# A minibinder at the surface of a Bacteroidota ester cyclase

## The starting design

The starting design was an 80-residue helical minibinder directed at an ester cyclase from Bacteroidota. All structures and binding changes described here came from computation, not from the lab.

Target sequence: MDIASLNKTVVKRFNSAFMEKADLKVLPEIVADDFINHTAAKMVSSDVAGLIRFIEILHGGFSEIKVDIHEMIAEGDLVATRKTIHAVHTGMIFGHAPTGKAVTFSVMDFVKLRGGKYIAHWGQNNVMEVIGQL

Starting binder: GAEELIRRFREAEARLRRSGVENEFTEAVRRNARRMRREARLYLRDPGNRAEKERRLRQILSVLLAYLELALRDAREARR

Backbone model:
């Protein structure tokens, strides 16, 4: 299995274990200690601590989180992913009491990996726009 | 500054030792403790680039403390 295929496997695991399930035990296995999210939301730090805060906020406000990966392209040490995240608004988030509404977030991610671990992320998404419409 | 960051680091190491906790997160804490010790040694030996070195100490400490919190929380939850 080549490096691109191994890196895709790590990105799939990040989405299934971390994004969908909030399984924090994967972090030391697939995220480097020197990881930087270059496009981190302003309310979280750019490092692993920021990832933990982000997922706790997301899973605090939403449940039934499912990630649908539409495209995943790997070249060298980079993986680009276009995905949607489906969820139900079942908890308090940014002042919005739970509505029970189904939501869809559109996400594009670029990650850089080293030795099977994330070292950098850049992304674009509409999460705050969707939350603002609740 | 750097001296306060090193002091906080030593307290974090002591917290882990006192806890006796061993789980999936504790190796990540120890790994980042090794990073912190190396960076602190570099800071003390070379006065140049103080701001850059302080940023690295702060980043390493942030990651170390995050994994320490997870290690301690996981141990409390496992006792249930």
């Amino acid at each position: 299995m080549d490096i691109a295929s191994l890196n895709k496997t790590v990105v799939k695991r990040f989405n299934s274990a971390f994004m969908e399930k909030a399984d924090l035990k994967v972090l030391p296995e697939i995220v480097a200690d020197d990881f930087i999210n270059h496009t981190a939301a302003k309310m979280v730090s750019s490092d692993v601590a920021g990832l933990i805060r982000f997922i706790e906020i997301l899973h605090g406000g939403f449940s039934e989180i499912k990630v649908d990966i539409h495209e995943m392209i790997a070249e060298g040490d980079l993986v680009a992913t276009r995905k949607t995240i489906h969820a139900v608004h079942t908890g308090m988030i940014f002042g919005h009491a739970p509505t029970g509404k189904a939501v869809t977030f559109s996400v594009m991610d670029f990650v850089k990996l080293r030795g099977g671990k994330y070292i950098a992320h850049w992304g674009q998404n509409n999460v705050m726009e969707v939350i603002g419409q609740l | 500054g750097a001296e306060e960051l090193i002091r906080r680091f030593r307290e974090a190491e002591a917290r882990l030792r006192r806890s006796g906790v061993e789980n999936e997160f504790t190796e990540a804490v120890r790994r980042n403790a090794r990073r912190m010790r190396r960076e602190a040694r570099l800071y003390l030996r070379d006065p140049g680039n103080r701001a850059e070195k302080e940023r690295r100490l702060r980043q390493i400490l942030s990651v170390l403390l995050a994994y320490l919190e997870l290690a301690l929380r996981d141990a409390r939850e496992a006792r249930r």

On the binder's second helix, Arg31, Asn32 and Arg35 gathered around Asp33 in a target loop. Binder Phe25 lay against target Leu24, Lys25 and Pro28, while the neighbouring loop residue, Glu24, formed a salt bridge to that lysine.

On the binder's third helix, Ser62 and Val63 met target Asp47. Binder Ala66, Tyr67 and Leu70 covered a nonpolar patch of target Leu24, Leu27, Pro28, Val48, Ala49 and Ile52. Farther along, binder Arg73 and Asp74 paired with target Glu56 and Lys25, respectively.

## The target loop around Asp33

Changing binder arginine 31 to methionine gave a large predicted loss in binding relative to the starting design. The arginine had formed a salt bridge with target Asp33, despite lying near the positive target Lys117. No reliable pose emerged with neutral methionine, suggesting that the salt bridge outweighed any repulsion.

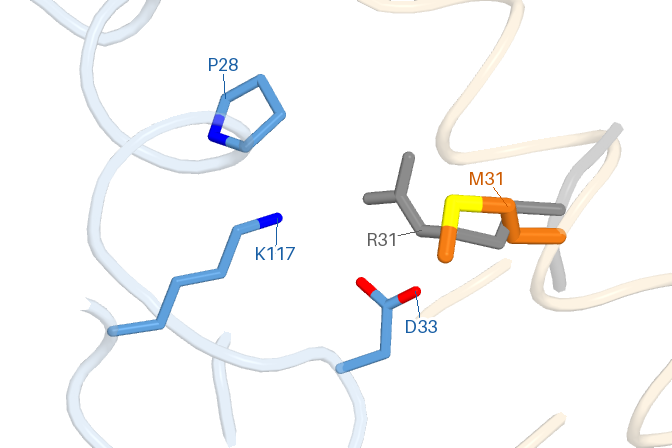
Arginine 31 to methionine near target Pro28, Asp33 and Lys117, with the old side chain gray, the new one orange and target residues blue. Only one of the repeated predictions is pictured each time, with dashes for its possible hydrogen bonds; some don't hold up in repeat predictions, and the text doesn't count them.

Binder asparagine 32 to serine, also on the second helix, appeared to diminish predicted affinity sharply. Asparagine had hydrogen-bonded to target Asp33, which the shorter serine may have been unable to reach. The variant could not be placed with confidence.

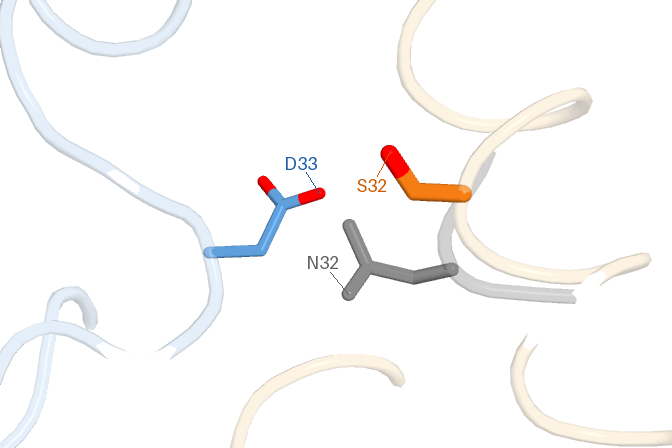
Asparagine 32 to serine beside target Asp33, overlaid on the earlier pose.

With glutamine 59 to histidine on the binder's third helix, modelled target engagement was greatly reduced. Glutamine had only grazed target Asp34, Phe35, Ile36 and Asp47, yet the histidine design had no dependable pose. Such light contacts did not explain the loss.

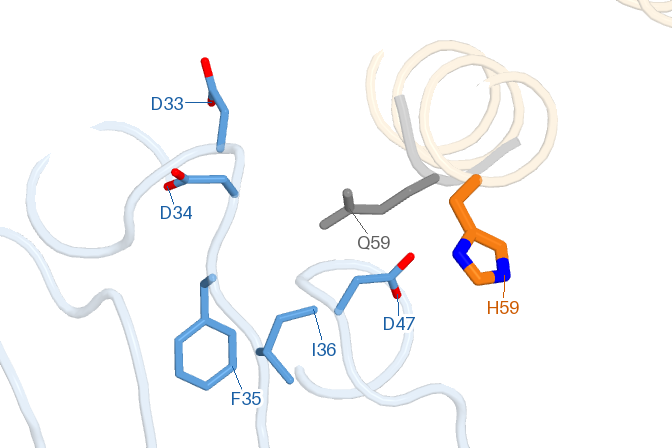
Glutamine 59 to histidine near target Asp33, Asp34, Phe35, Ile36 and Asp47, overlaid on the earlier pose.

Binder arginine 35 to isoleucine looked like a long step backward in the prediction. Arginine had rested against target Asp33, and a short, branched hydrocarbon was probably a poor neighbour for that carboxylate. The binding geometry became uncertain, and the starting design remained the best so far.

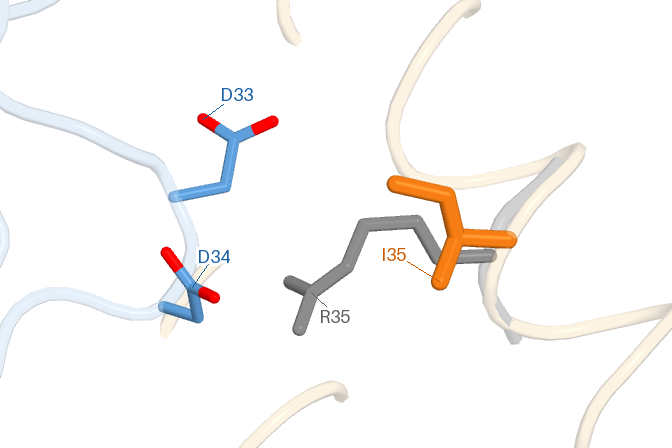
Arginine 35 to isoleucine near target Asp33 and Asp34, overlaid on the earlier pose.

## The target helix at Lys25

Glutamate 24 to tyrosine, in the loop before the binder's second helix, was expected to strengthen the complex. The salt bridge to target Lys25 was lost, but tyrosine lay against Lys25 and Glu29 and hydrogen-bonded to both the Lys25 backbone and Glu29. A ring with a polar tip apparently suited this helix better than a negative charge. The change was carried forward in the new best design so far.

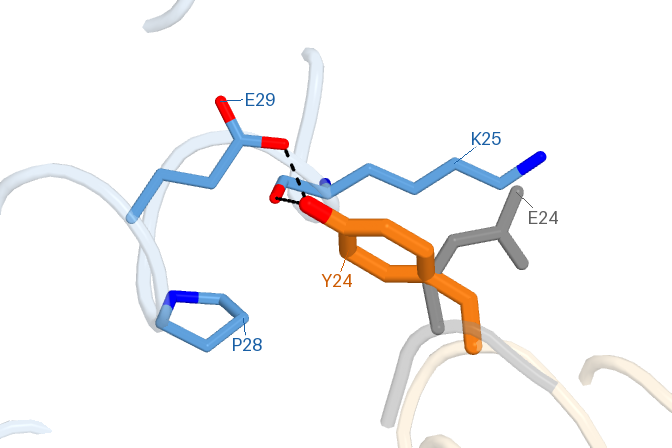
Glutamate 24 to tyrosine beside target Lys25, Pro28 and Glu29.

## The acidic loops

Carrying glutamine 59 to isoleucine, the binder was predicted to attach less firmly than the best design so far. Glutamine had brushed target Asp34, Phe35 and Asp47, whereas isoleucine kept only a faint contact with Asp47. A nonpolar side chain probably had little to offer these aspartates.

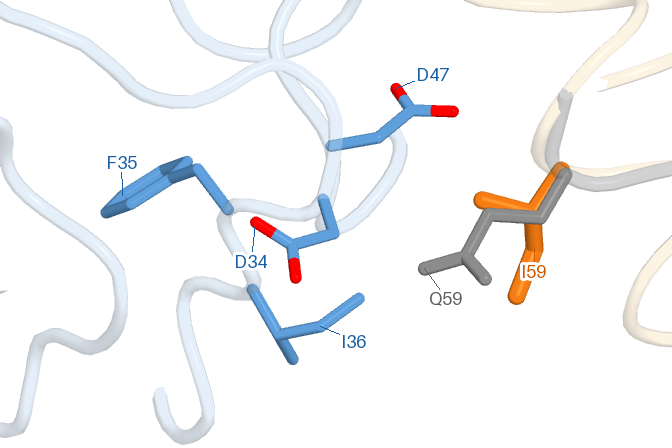
Glutamine 59 to isoleucine near target Asp34, Phe35, Ile36 and Asp47.

For binder arginine 35 to lysine, the computed outcome was a large loss. Lysine made no stable contact with the target, and the binder shifted. Binder Arg31 and Asn32 no longer lay against target Asp33, and binder Val63 left target Asp47. Since lysine preserved the charge, arginine's reach or flat guanidinium group probably mattered.

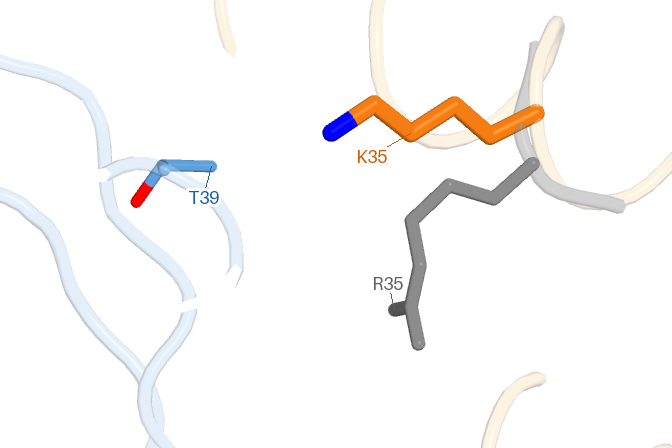
Arginine 35 to lysine near target Thr39, with the previous binder superimposed on the variant.

Binder arginine 31 to lysine seemed to lower predicted affinity. Lysine retained the salt bridge to target Asp33 and the proximity to target Lys117, and binder Val63 gained contact with target Val48. The contacts therefore did not account for the decline, although arginine may pair with the carboxylate in a better geometry.

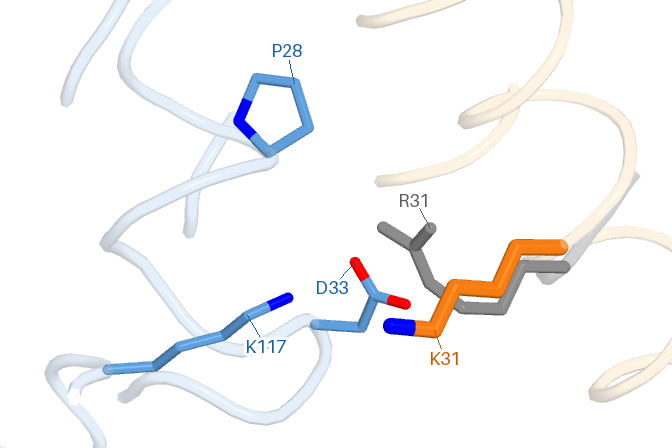
Arginine 31 to lysine near target Pro28, Asp33 and Lys117.

## The nonpolar patch

The modelled effect of leucine 70 to phenylalanine, on the binder's third helix, was a steep fall in target engagement. Leucine had fitted against target Leu24 and Ile52, but phenylalanine yielded no trustworthy pose. Both side chains are hydrophobic, so the larger, rigid ring may have been the wrong shape for the space.

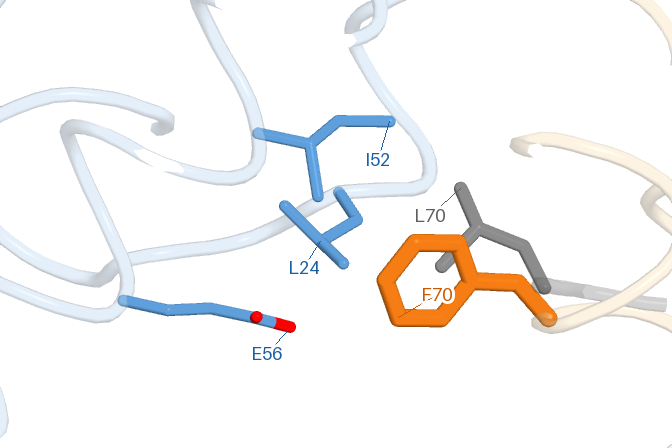
Leucine 70 to phenylalanine near target Leu24, Ile52 and Glu56.

## The hydrogen bond to Asp33

Binder asparagine 32 to glutamine looked like a major setback for predicted binding. Like asparagine, glutamine touched target Asp33 and hydrogen-bonded to it, so the contacts left the result unexplained. The longer side chain may have made that bond at the cost of strain.

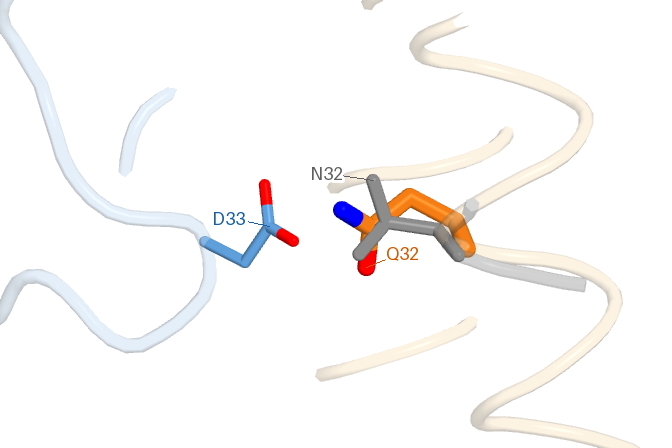
Asparagine 32 to glutamine beside target Asp33.

Binder asparagine 32 to glutamate was expected to weaken the complex greatly. The binder moved, and glutamate lay against target Met108 and Phe110, with a hydrogen bond to target Trp122. Binder Arg31 and Arg35 lost their contact with target Asp33, as did binder Val63 with target Asp47. Replacing a hydrogen-bond donor with a negative charge plausibly drove this helix away from Asp33.

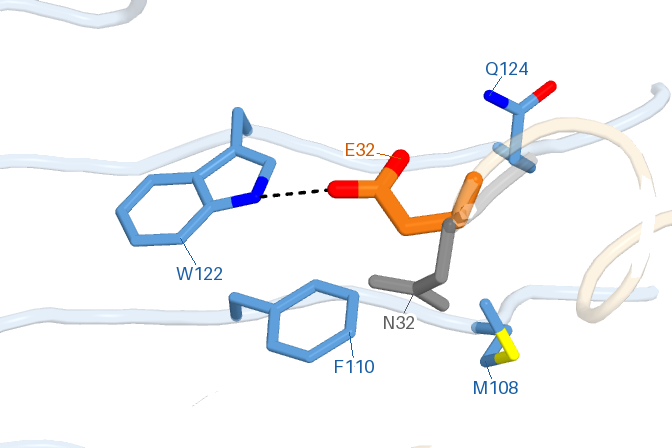
Asparagine 32 to glutamate near target Met108, Phe110, Trp122 and Gln124, with the previous binder superimposed on the variant.

## Around Lys25

With aspartate 74 to phenylalanine on its third helix, the binder was predicted to attach about as firmly as the best design so far. The starting salt bridge to target Lys25 had already faded to a marginal contact, and phenylalanine likewise only skimmed the lysine. Binder Val63 gained contact with target Val48, with no evident benefit. Position 74 appeared peripheral, and the change was not kept.

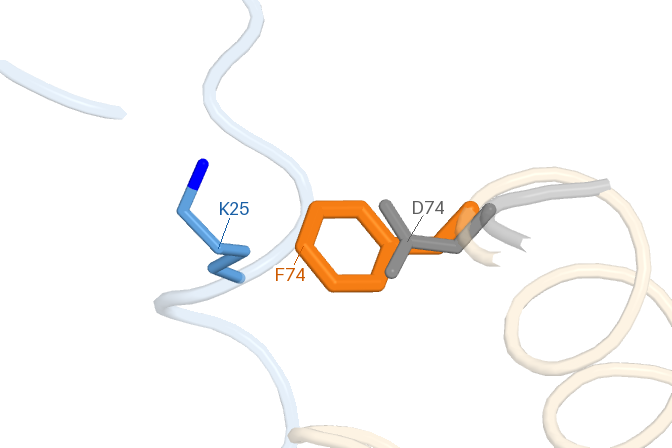
Aspartate 74 to phenylalanine beside target Lys25.

Binder tyrosine 24 to tryptophan produced a large computed loss against the best design so far, and no credible pose. Tryptophan is bulkier and lacks a hydroxyl, so it probably could not reproduce tyrosine's hydrogen bonds to target Glu29 and the Lys25 backbone. Aromatic character alone did not appear sufficient.

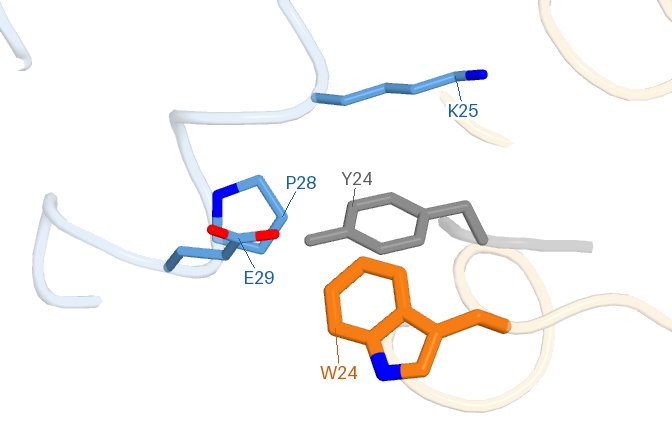
Tyrosine 24 to tryptophan near target Lys25, Pro28 and Glu29, overlaid on the earlier pose.

## Around Asp34 and Asp47

Binder glutamine 59 to histidine, this time alongside Tyr24, seemed to enhance predicted affinity. Where glutamine had made only glancing contacts, histidine settled against target Asp34 and Asp47, and binder Val63 also reached target Val48. A polar ring can plausibly fill such a space while remaining compatible with carboxylates.

The same change had fared very poorly in the starting design, which differed only at position 24. Tyr24 may have steadied the pose enough for histidine to be useful. This design became the best so far, carrying both changes.

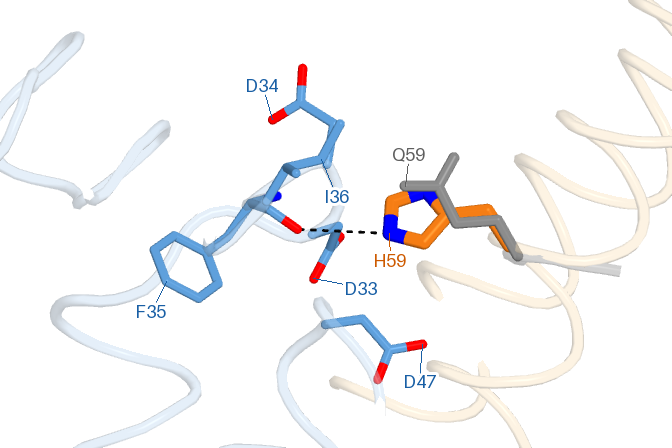
Glutamine 59 to histidine near target Asp33, Asp34, Phe35, Ile36 and Asp47.

Modelled engagement was much reduced by valine 63 to glutamate on the binder's third helix. Valine had rested on target Asp47 and Val48. Glutamate touched Val48 and Asp33, but brought its negative charge close to both Asp33 and Asp47, making repulsion the likely cause. Binder His59 gained a hydrogen bond to the Asp33 backbone but left Asp47, and binder Asn32 no longer lay against Asp33.

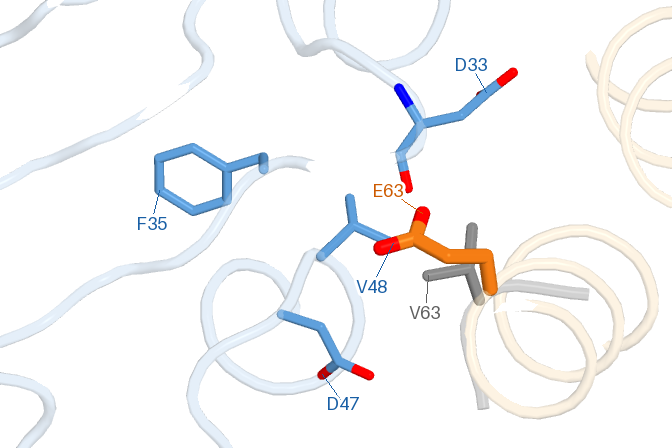
Valine 63 to glutamate near target Asp33, Phe35, Asp47 and Val48.

## The surface at Leu24 and Pro28

Phenylalanine 25 to tryptophan, on the binder's second helix, looked like an improvement in predicted binding over the best design so far. Tryptophan met the same target residues, Leu24, Lys25 and Pro28, and its broader ring probably covered them more fully. Binder Tyr24 no longer packed against target Glu29 but kept its hydrogen bond to it. The change was retained.

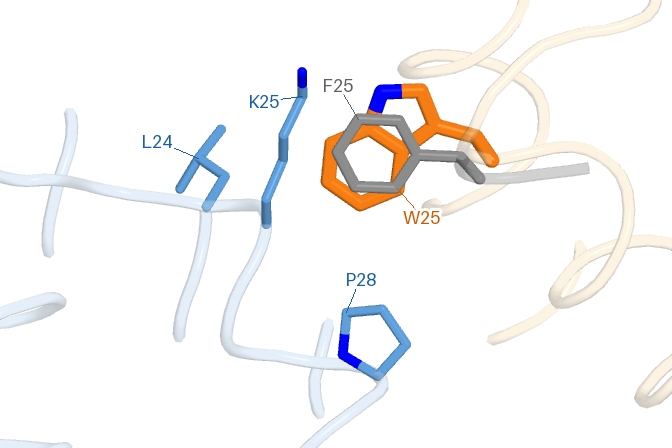
Phenylalanine 25 to tryptophan beside target Leu24, Lys25 and Pro28.

## The final design

The best design overall combined glutamate 24 to tyrosine, phenylalanine 25 to tryptophan and glutamine 59 to histidine. It was predicted to bind far better than the starting design, and its interface was modelled with confidence.

Final binder: GAEELIRRFREAEARLRRSGVENYWTEAVRRNARRMRREARLYLRDPGNRAEKERRLRHILSVLLAYLELALRDAREARR

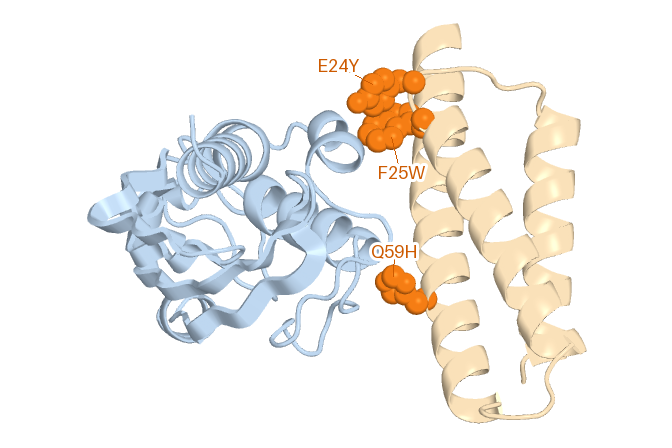
The final complex, with the target pale blue, the binder pale orange and the side chains that differ from the start as orange spheres.

## What the target asked of a binder

At target Asp33, the predictions favored binder Arg31, Asn32 and Arg35. Every replacement tried there fared worse, including those that preserved the charge or the amide. Along target Leu24 to Glu29, they favored a hydrogen-bonding tyrosine at binder position 24 and a broad tryptophan ring at 25. Near target Asp34 and Asp47, they favored histidine at binder position 59, though only with Tyr24 present, and uncharged valine at 63.

Leucine was preferred at binder position 70, against the nonpolar patch. Binder Ser62, Ala66, Tyr67 and Arg73 also stayed in the interface but were never varied, while position 74 seemed to contribute little.

The predictions argued against negative charge at binder positions 32 and 63, nonpolar replacements at 31, 35 and 59, and oversized rings, namely tryptophan at 24 and phenylalanine at 70.